A nanobody against a Nocardioides DUF7674 family protein

The binder covers a mostly helical face of a DUF7674 family protein from Nocardioides, along with neighbouring loops. This surface mixes hydrophobic side chains with charged ones, many of them acidic. All structures and outcomes here are computed predictions, and none has been measured.

Target sequence: MSVRDDSAMMRSSDFVNLVIERVPEAEPKVRENLADNDGELLLHLLMSDLLRLAVSWFDHGMADPLERLLAAVDGGLAEGDDYVKGAVAVSFVDDTGWWESSTQPFIEAWPAGLQAEVDRQRSHRM

Starting nanobody, 113 residues: EVQLVESGGGVVQPGGSLRLSCVASRIDYKLGIMAWYRQTPGNQRDWLATISFHGSADYADSVKGRFTVSRDNAKNTVYLQMNSLRPEDTALYYCRDPLEGYWGQGTLVTVSS

The two are predicted to dock like this:
Amino acid sequence: MSVRDDSAMMRSSDFVNLVIERVPEAEPKVRENLADNDGELLLHLLMSDLLRLAVSWFDHGMADPLERLLAAVDGGLAEGDDYVKGAVAVSFVDDTGWWESSTQPFIEAWPAGLQAEVDRQRSHRM
Amino acid sequence: EVQLVESGGGVVQPGGSLRLSCVASRIDYKLGIMAWYRQTPGNQRDWLATISFHGSADYADSVKGRFTVSRDNAKNTVYLQMNSLRPEDTALYYCRDPLEGYWGQGTLVTVSS
Repeated sequence: MSVRDDSAMMRSSDFVNLVIERVPEAEPKVRENLADNDGELLLHLLMSDLLRLAVSWFDHGMADPLERLLAAVDGGLAEGDDYVKGAVAVSFVDDTGWWESSTQPFIEAWPAGLQAEVDRQRSHRM
Repeated sequence: EVQLVESGGGVVQPGGSLRLSCVASRIDYKLGIMAWYRQTPGNQRDWLATISFHGSADYADSVKGRFTVSRDNAKNTVYLQMNSLRPEDTALYYCRDPLEGYWGQGTLVTVSS
């Protein structure tokens, strides 16, 4: 019998280490976050910076780092604890402005899990 | 459980230098991004520097040009080289894993005039 240990869910530190490992181009944003906040990690602010990177990479045709970043963020949504999931949902997905027609080409490039979160937000805002 | 251990503190004259070291108590704990702080009595800990696993560093304005953070990943050790020390650098110095939130016990640096 297999028992899933709830302590195995991805914490903020696990998510940030995943980003550094998979998307080394984003490491400067992690260091900036720490430097700007007296050495403290502020995950929601970092997530906003990751969104800005993703948008910039989309606009400039940087497909490879974009794909890796979106996969890492998708992993945070899928495997993260409530805090990580919340940061993805609010500071990445909601902050994209998915209700705007101008964001649709960018969102179309998202992994299915992130697109499903857009659908969830659309249906649950009623 | 992980303990970070600072060493290398001591008494030094103004203008002198010291090198601090930071290690983990467990040999299986790999140091990632690491940070240095200092604290004077009655005050909050002040951030000084952060270093990435690959050696890129950021510094507080108060120590730029005088302090250098470095690392030796083969020894799983992070260093703080402190040059041109001033009496106001007298403090308890800490290393920290800022992602996990672990702190060391601190090592005392005294710059006596």

Numbering runs sequentially along each chain and follows no antibody scheme. Of the binder's three recognition loops, CDR1 starts against target Ile20, Val30 and Leu34, CDR2 faces target Glu27 and Arg31, and CDR3 spans target Arg11, Ser13, Val16 and the Gly39 to Leu41 loop. Swaps are always in the binder, and each variant is compared with the template, the best design so far.

The first variant makes two CDR2 swaps, Phe53 to Tyr and Asp58 to Lys, and is inferior by the score. No reliable binding pose emerges. Phe53 only grazes target Glu27, but Asp58 forms a salt bridge with target Arg31. Lysine would set two positive charges side by side, the likelier cause.

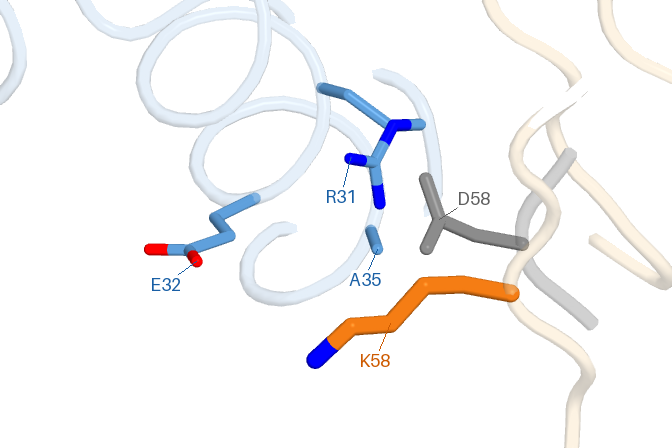
Asp58 to Lys near target Arg31, Glu32 and Ala35, with the old side chain gray, the new one orange and target residues blue. In every panel, a dashed line is a polar contact in that particular model; only those that persist from model to model count as bonds in the text.

Ser52 to Lys in CDR2, with Arg96 to Asn and Glu100 to His in CDR3, also scores as inferior. The model cannot place this variant with confidence. The original residues all make polar links to the target: Ser52 to Glu27, Arg96 to Glu40 and the Gly39 backbone, and Glu100 to Arg11 and Ser13. Disturbing them together may be too much.

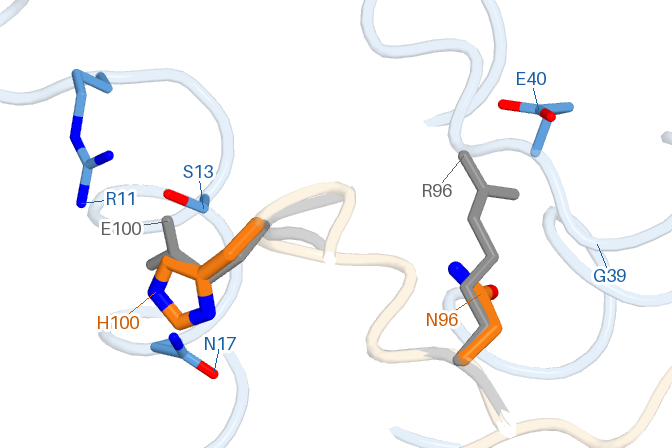
Arg96 to Asn and Glu100 to His, laid onto the template's pose near target Arg11, Ser13, Gly39 and Glu40.

Pairing Asp58 to Asn with Leu99 to Phe in CDR3 gives an inferior variant, with an uncertain pose. Asparagine keeps aspartate's shape but lacks the charge that pairs with target Arg31. Leu99 nestles among target Ser13, Val16 and Leu41, where a rigid ring may fit poorly.

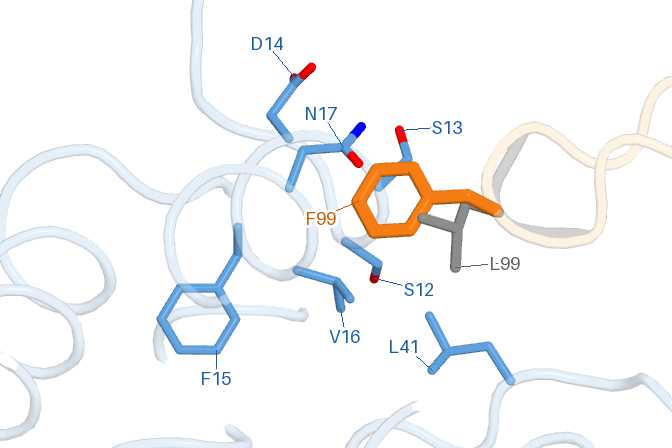
Leu99 to Phe, laid onto the template's pose near target Ser13, Val16 and Leu41.

Next come Asp28 to Pro in CDR1, Ser56 to Lys in CDR2 and Glu100 to Gly. The result is inferior, and its placement is unresolved. Asp28 has no lasting target contact, though proline could reshape its loop. Lysine brings positive charge to where Ser56 rests on target Arg31, and glycine gives up the salt bridge to target Arg11.

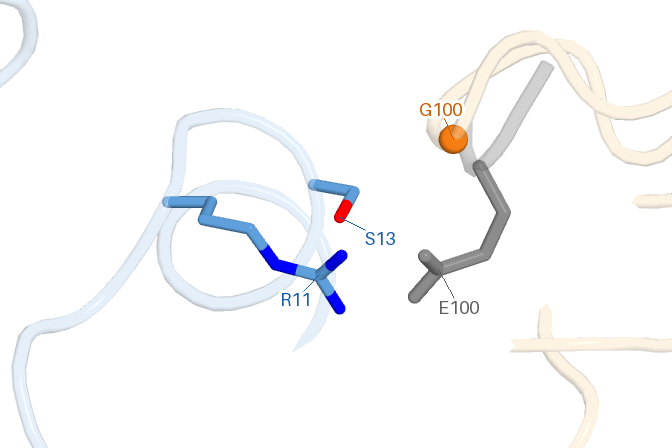
Glu100 to Gly beside target Arg11 and Ser13.

With Ile33 to Val in CDR1, Asp58 to Leu and Arg96 to Lys, the score is inferior and no dependable pose appears. Valine shortens the side chain that lies on target Ile20, Val30 and Leu34, and leucine cannot form a salt bridge with target Arg31. Lysine stays positive but offers fewer hydrogen bonds than arginine. Any of these could contribute.

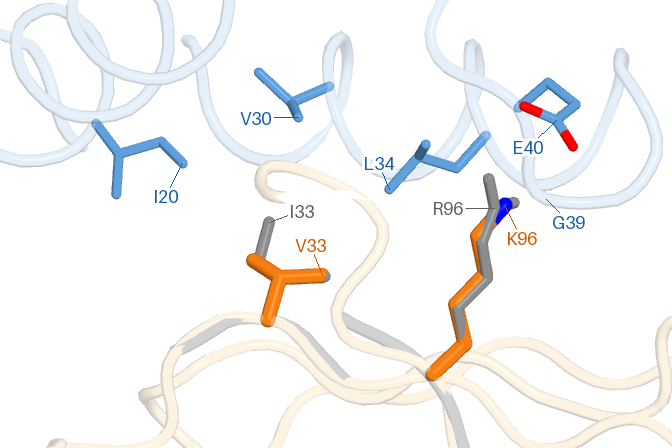
Ile33 to Val and Arg96 to Lys, laid onto the template's pose near target Ile20, Val30, Leu34, Gly39 and Glu40.

Ala57 to Val in CDR2, Leu99 to Asn and Glu100 to Lys together prove inferior, leaving the complex ill defined. Asparagine puts a polar group where leucine meets hydrophobic target Val16 and Leu41. Lysine reverses the charge facing target Arg11, although it might suit nearby target Asp14.

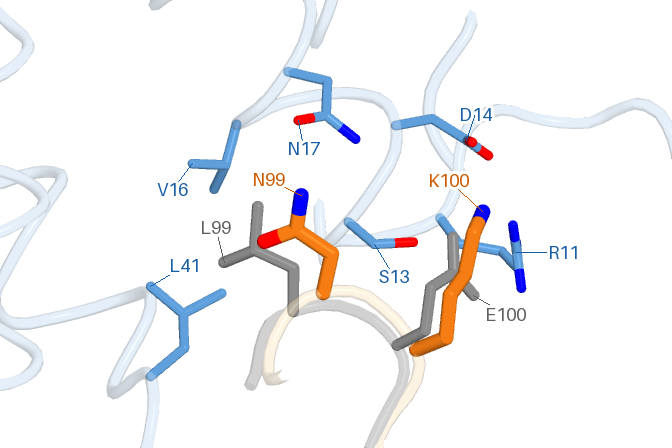
Leu99 to Asn and Glu100 to Lys, laid onto the template's pose near target Arg11, Ser13, Asp14, Val16 and Leu41.

Ala57 to Val on its own is inferior by the score too, with no trustworthy pose. Alanine only brushes target Arg31, so the contacts do not explain this.

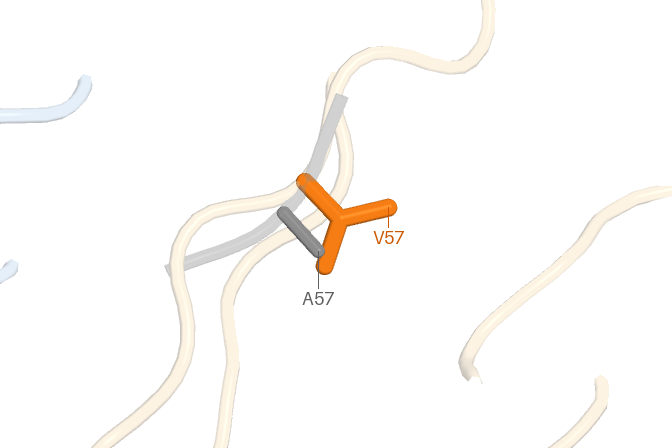
Ala57 to Val, with no target residue close enough to be drawn.

A variant carrying Ser56 to Arg, Asp58 to Thr and Leu99 to Arg comes out inferior and has no settled position. It adds positive charge near target Arg31 while removing that residue's acidic partner. It also puts a charge against target Val16 and Leu41, another plausible cost.

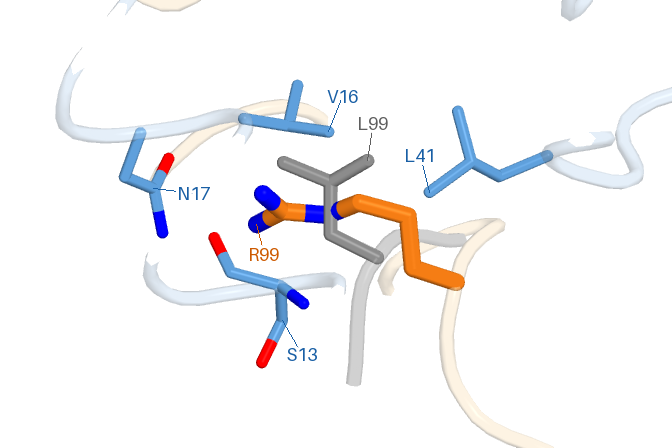
Leu99 to Arg, laid onto the template's pose near target Ser13, Val16, Asn17 and Leu41.

The score rates Ile33 to Leu, Asp58 to Gly and Arg96 to Gln as inferior. The pose is again doubtful. Leucine stays hydrophobic but changes the shape offered to target Ile20, Val30 and Leu34, while the other swaps remove the salt bridges to target Arg31 and Glu40.

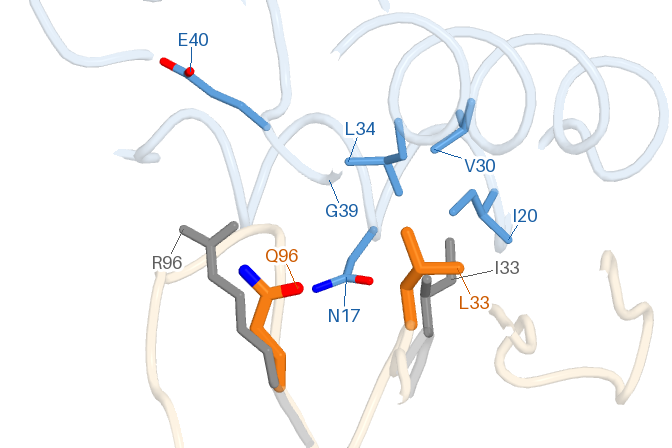
Ile33 to Leu and Arg96 to Gln near target Ile20, Val30, Leu34, Gly39 and Glu40.

Thr50 to Ile in CDR2 with Arg96 to Asn is superior by the score, and both swaps enter the template. Threonine hardly reaches target Leu34, whereas isoleucine presses against it. Asn96 loses arginine's links to target Gly39 and Glu40, so the added hydrophobic contact may outweigh that loss.

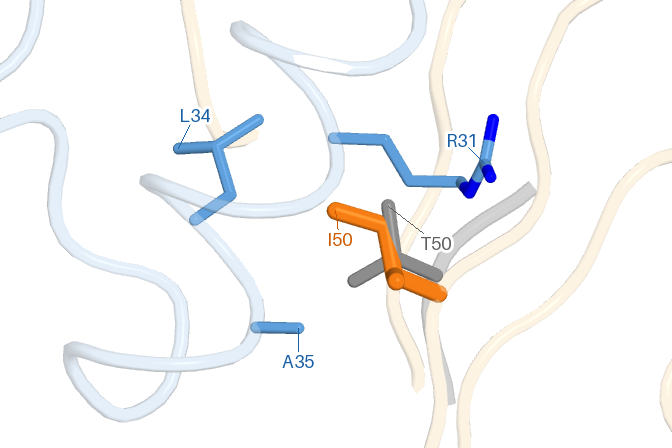
Thr50 to Ile beside target Arg31, Leu34 and Ala35.

Ser56 to Lys, Asn96 to Arg and Glu100 to Gly leave the score about level, so the template stays. Arg96 recovers its links to target Gly39 and Glu40, Lys56 rests on target Arg31 as serine did, and Ile50 gains contact with target Ala35. Gly100 forfeits the salt bridge to target Arg11. Gains and losses may cancel.

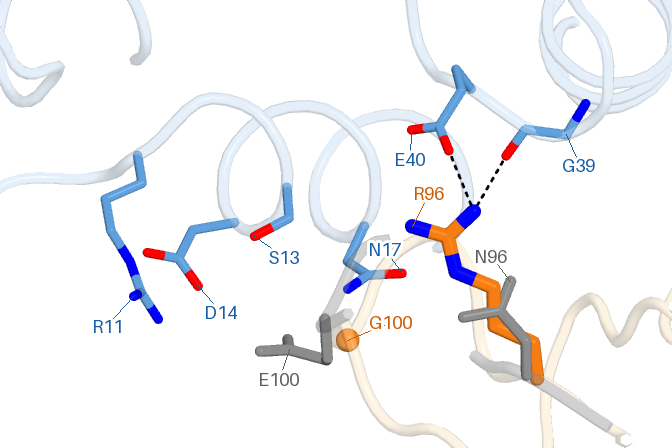
Asn96 to Arg and Glu100 to Gly near target Arg11, Asp14, Gly39 and Glu40.

Asn96 to Arg alone is far superior and is carried forward. Where asparagine makes no steady contact, the long, positive arginine forms a salt bridge with target Glu40 and a hydrogen bond to the target Gly39 backbone. Binder framework residue Tyr37 also gains a bond to that backbone. Because the swap stands alone, the credit belongs to Arg96.

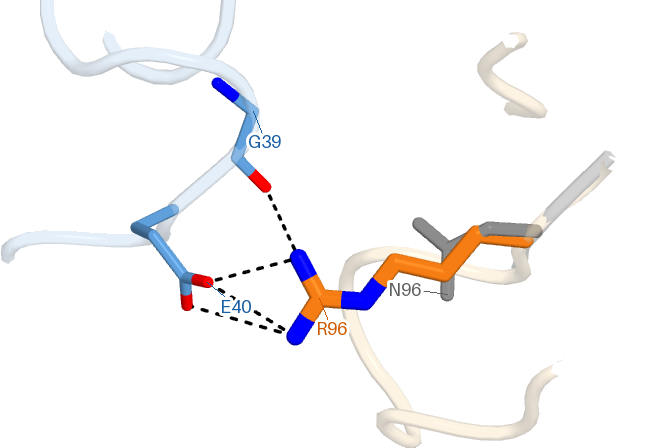
Asn96 to Arg beside target Gly39 and Glu40.

Combining Lys30 to Arg in CDR1, Ser56 to Tyr and Pro98 to Ala in CDR3 yields an inferior score. Position 30 still has no steady partner, 56 still lies on target Arg31, and 98 still meets target Leu34. Binder Tyr37 loses its bond to target Gly39, but the contacts do not reveal which swap is responsible.

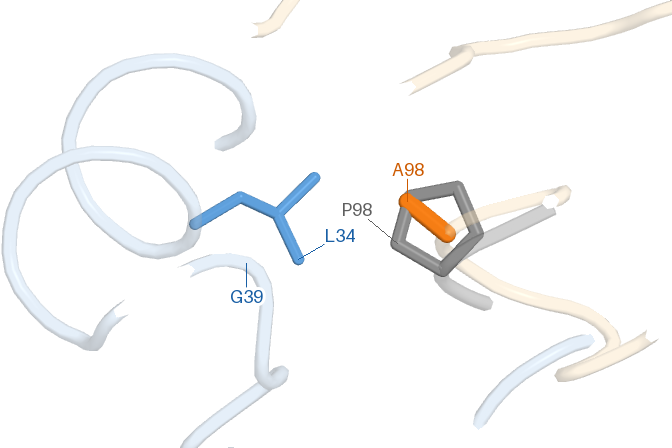
Pro98 to Ala near target Leu34 and Gly39.

Gly32 to Tyr in CDR1, Ser52 to Tyr and Glu100 to Gly make a superior variant, which becomes the template. Tyr32 fills a place where glycine had no steady contact, lying across target Asn17, Ile20 and Glu21 and hydrogen bonding to Glu21. Tyr52 extends serine's contact with target Glu27 to Arg31. Gly100 drops the salt bridge to target Arg11 but also ends a likely repulsion from target Asp14.

The pose shifts as well. Binder Lys30 now pairs with target Glu21 and binder Phe53 settles on target Ile20 and Glu21, while framework Tyr37 and Trp47 lose contacts with target Ala35, Asp38 and Gly39. Broader coverage of the helices probably repays those losses.

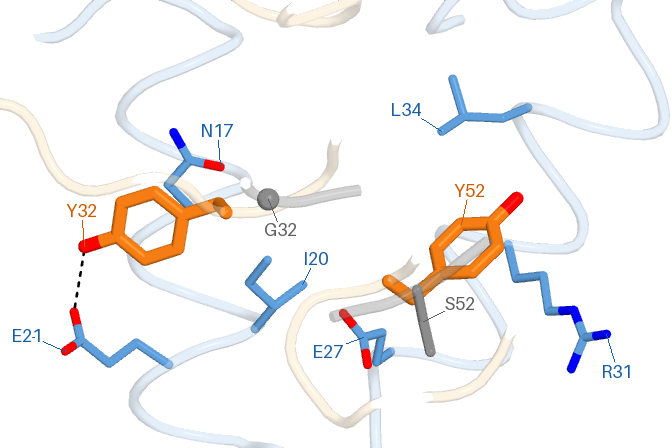
Gly32 to Tyr and Ser52 to Tyr near target Asn17, Ile20, Glu21, Glu27 and Arg31.

Three CDR2 swaps, His54 to Ser, Ser56 to Gly and Ala57 to Val, score about the same as the template and are not kept. Serine gives up histidine's contacts with target Ile20 and Pro24, but keeps the backbone bond to target Glu27 and adds a side-chain one, which may compensate. Position 56 stays marginal, and Val57 loses a backbone bond to target Arg31. Valine is thus tolerated in this setting.

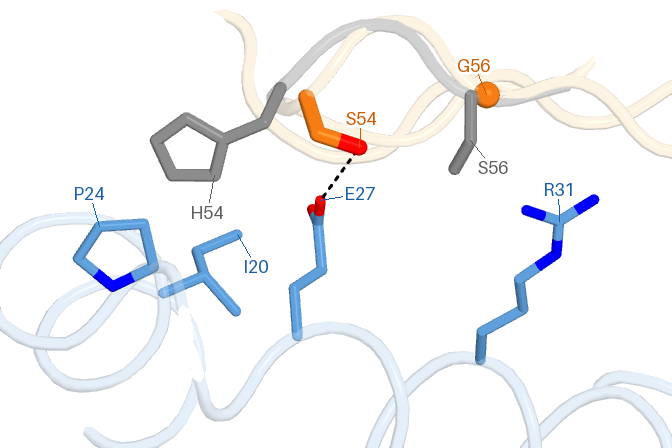
His54 to Ser and Ser56 to Gly near target Ile20, Pro24, Glu27 and Arg31.

Tyr52 to Phe, Ser56 to Phe and Ala57 to Ser are far inferior by the score, and no convincing pose remains. All three sit by target Arg31. Losing the tyrosine hydroxyl in these polar surroundings could matter, as could crowding by a second ring.

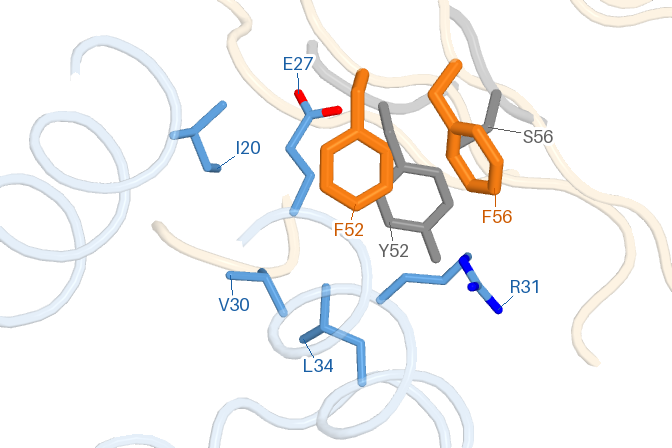
Tyr52 to Phe and Ser56 to Phe near target Glu27, Val30, Arg31 and Leu34.

For Ile50 to Thr, Ala57 to Glu and Pro98 to Ser, the score is superior, and all three join the template. In the shifted pose Ile50 only skims target Leu34, so threonine gives up little. Glu57 keeps the backbone bond to target Arg31, and its charge may suit that neighbour, though no salt bridge appears. Ser98 lightly touches target Leu34 and Gly39, where proline had no steady contact. Binder Arg96 regains target Gly39 and Glu40, and binder Tyr102 hydrogen bonds to target Arg11, perhaps because CDR3 relaxes without proline.

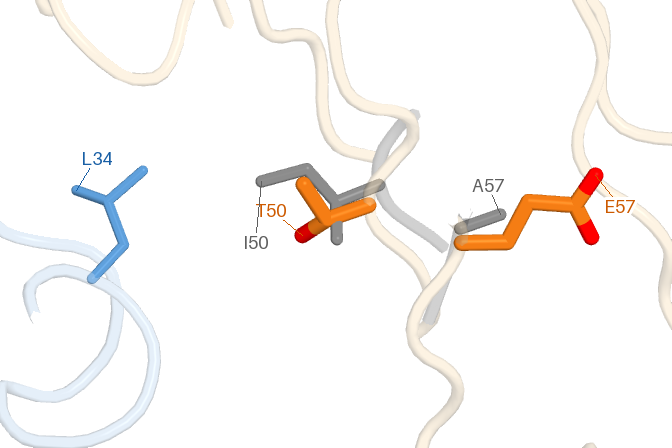
Ile50 to Thr and Ala57 to Glu, with target Leu34.

Tyr52 to Ser, made alone, is far inferior. Serine still touches target Glu27 and Arg31 and even hydrogen bonds to Glu27. However, binder Tyr32 loses target Ile20, and binder Glu57 loses its backbone bond to target Arg31. The large ring seems to brace the surrounding interface in this pose.

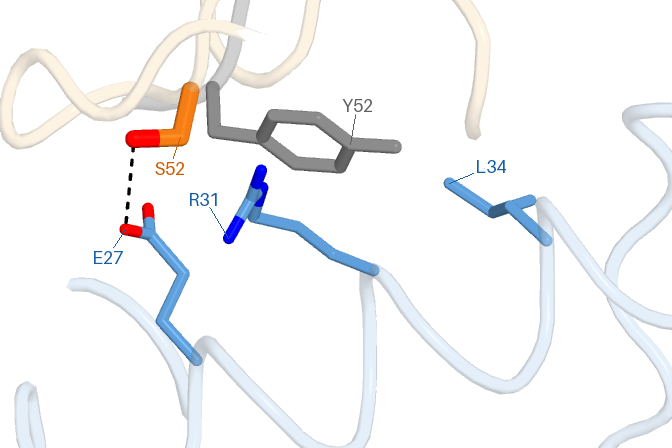
Tyr52 to Ser beside target Glu27, Arg31 and Leu34.

Tyr32 to Asp, His54 to Ser and Glu57 to Ala give a far inferior variant that cannot be placed reliably. Ser54 was tolerated earlier and Ala57 served in previous templates, so suspicion falls on Asp32. It removes the ring from target Asn17 and Ile20 and sets a negative charge beside target Glu21.

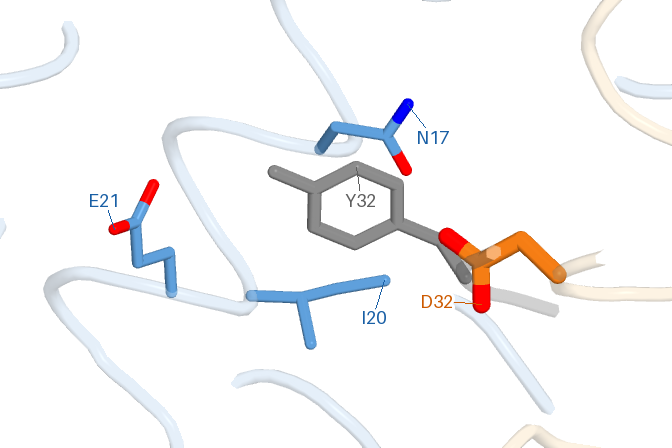
Tyr32 to Asp beside target Asn17, Ile20 and Glu21.

The best design carries Tyr32, Tyr52, Glu57, Ser98 and Gly100 in place of the starting residues. It is far superior to the start by the score, and its interface is predicted with confidence.

Final nanobody: EVQLVESGGGVVQPGGSLRLSCVASRIDYKLYIMAWYRQTPGNQRDWLATIYFHGSEDYADSVKGRFTVSRDNAKNTVYLQMNSLRPEDTALYYCRDSLGGYWGQGTLVTVSS

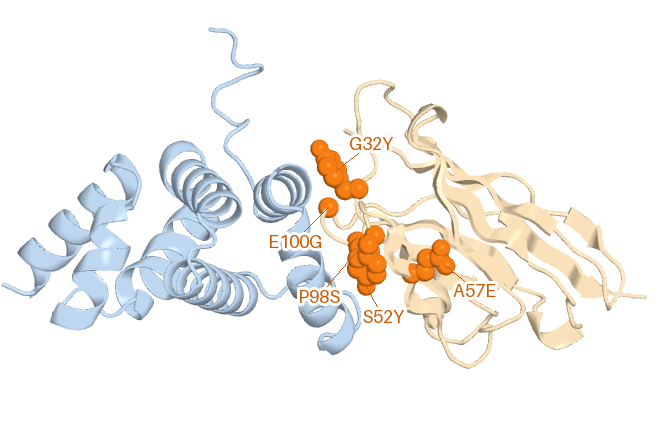
The final complex, with the target pale blue, the binder pale orange and side chains that differ from the start as orange spheres.

The predictions favor a binder with Arg96 reaching target Gly39 and Glu40, and Tyr52 lying across target Glu27 and Arg31. Single swaps support both choices. Evidence from grouped swaps and modelled contacts also favors Tyr32 on target Asn17, Ile20 and Glu21, with Lys30 pairing with Glu21 and Asp58 with target Arg31. Aliphatic Ile33 and Leu99 suit the hydrophobic patches around target Ile20, Leu34, Val16 and Leu41. Phe53 and His54 add contacts from target Ile20 to Glu27, although serine can stand in at 54, and position 100 can do without its salt bridge. The predictions argue against shrinking Tyr52 in this pose and, less firmly, against an acid at 32, loss of the negative charge at 58, large rings at 56, and polar or bulky replacements for Leu99.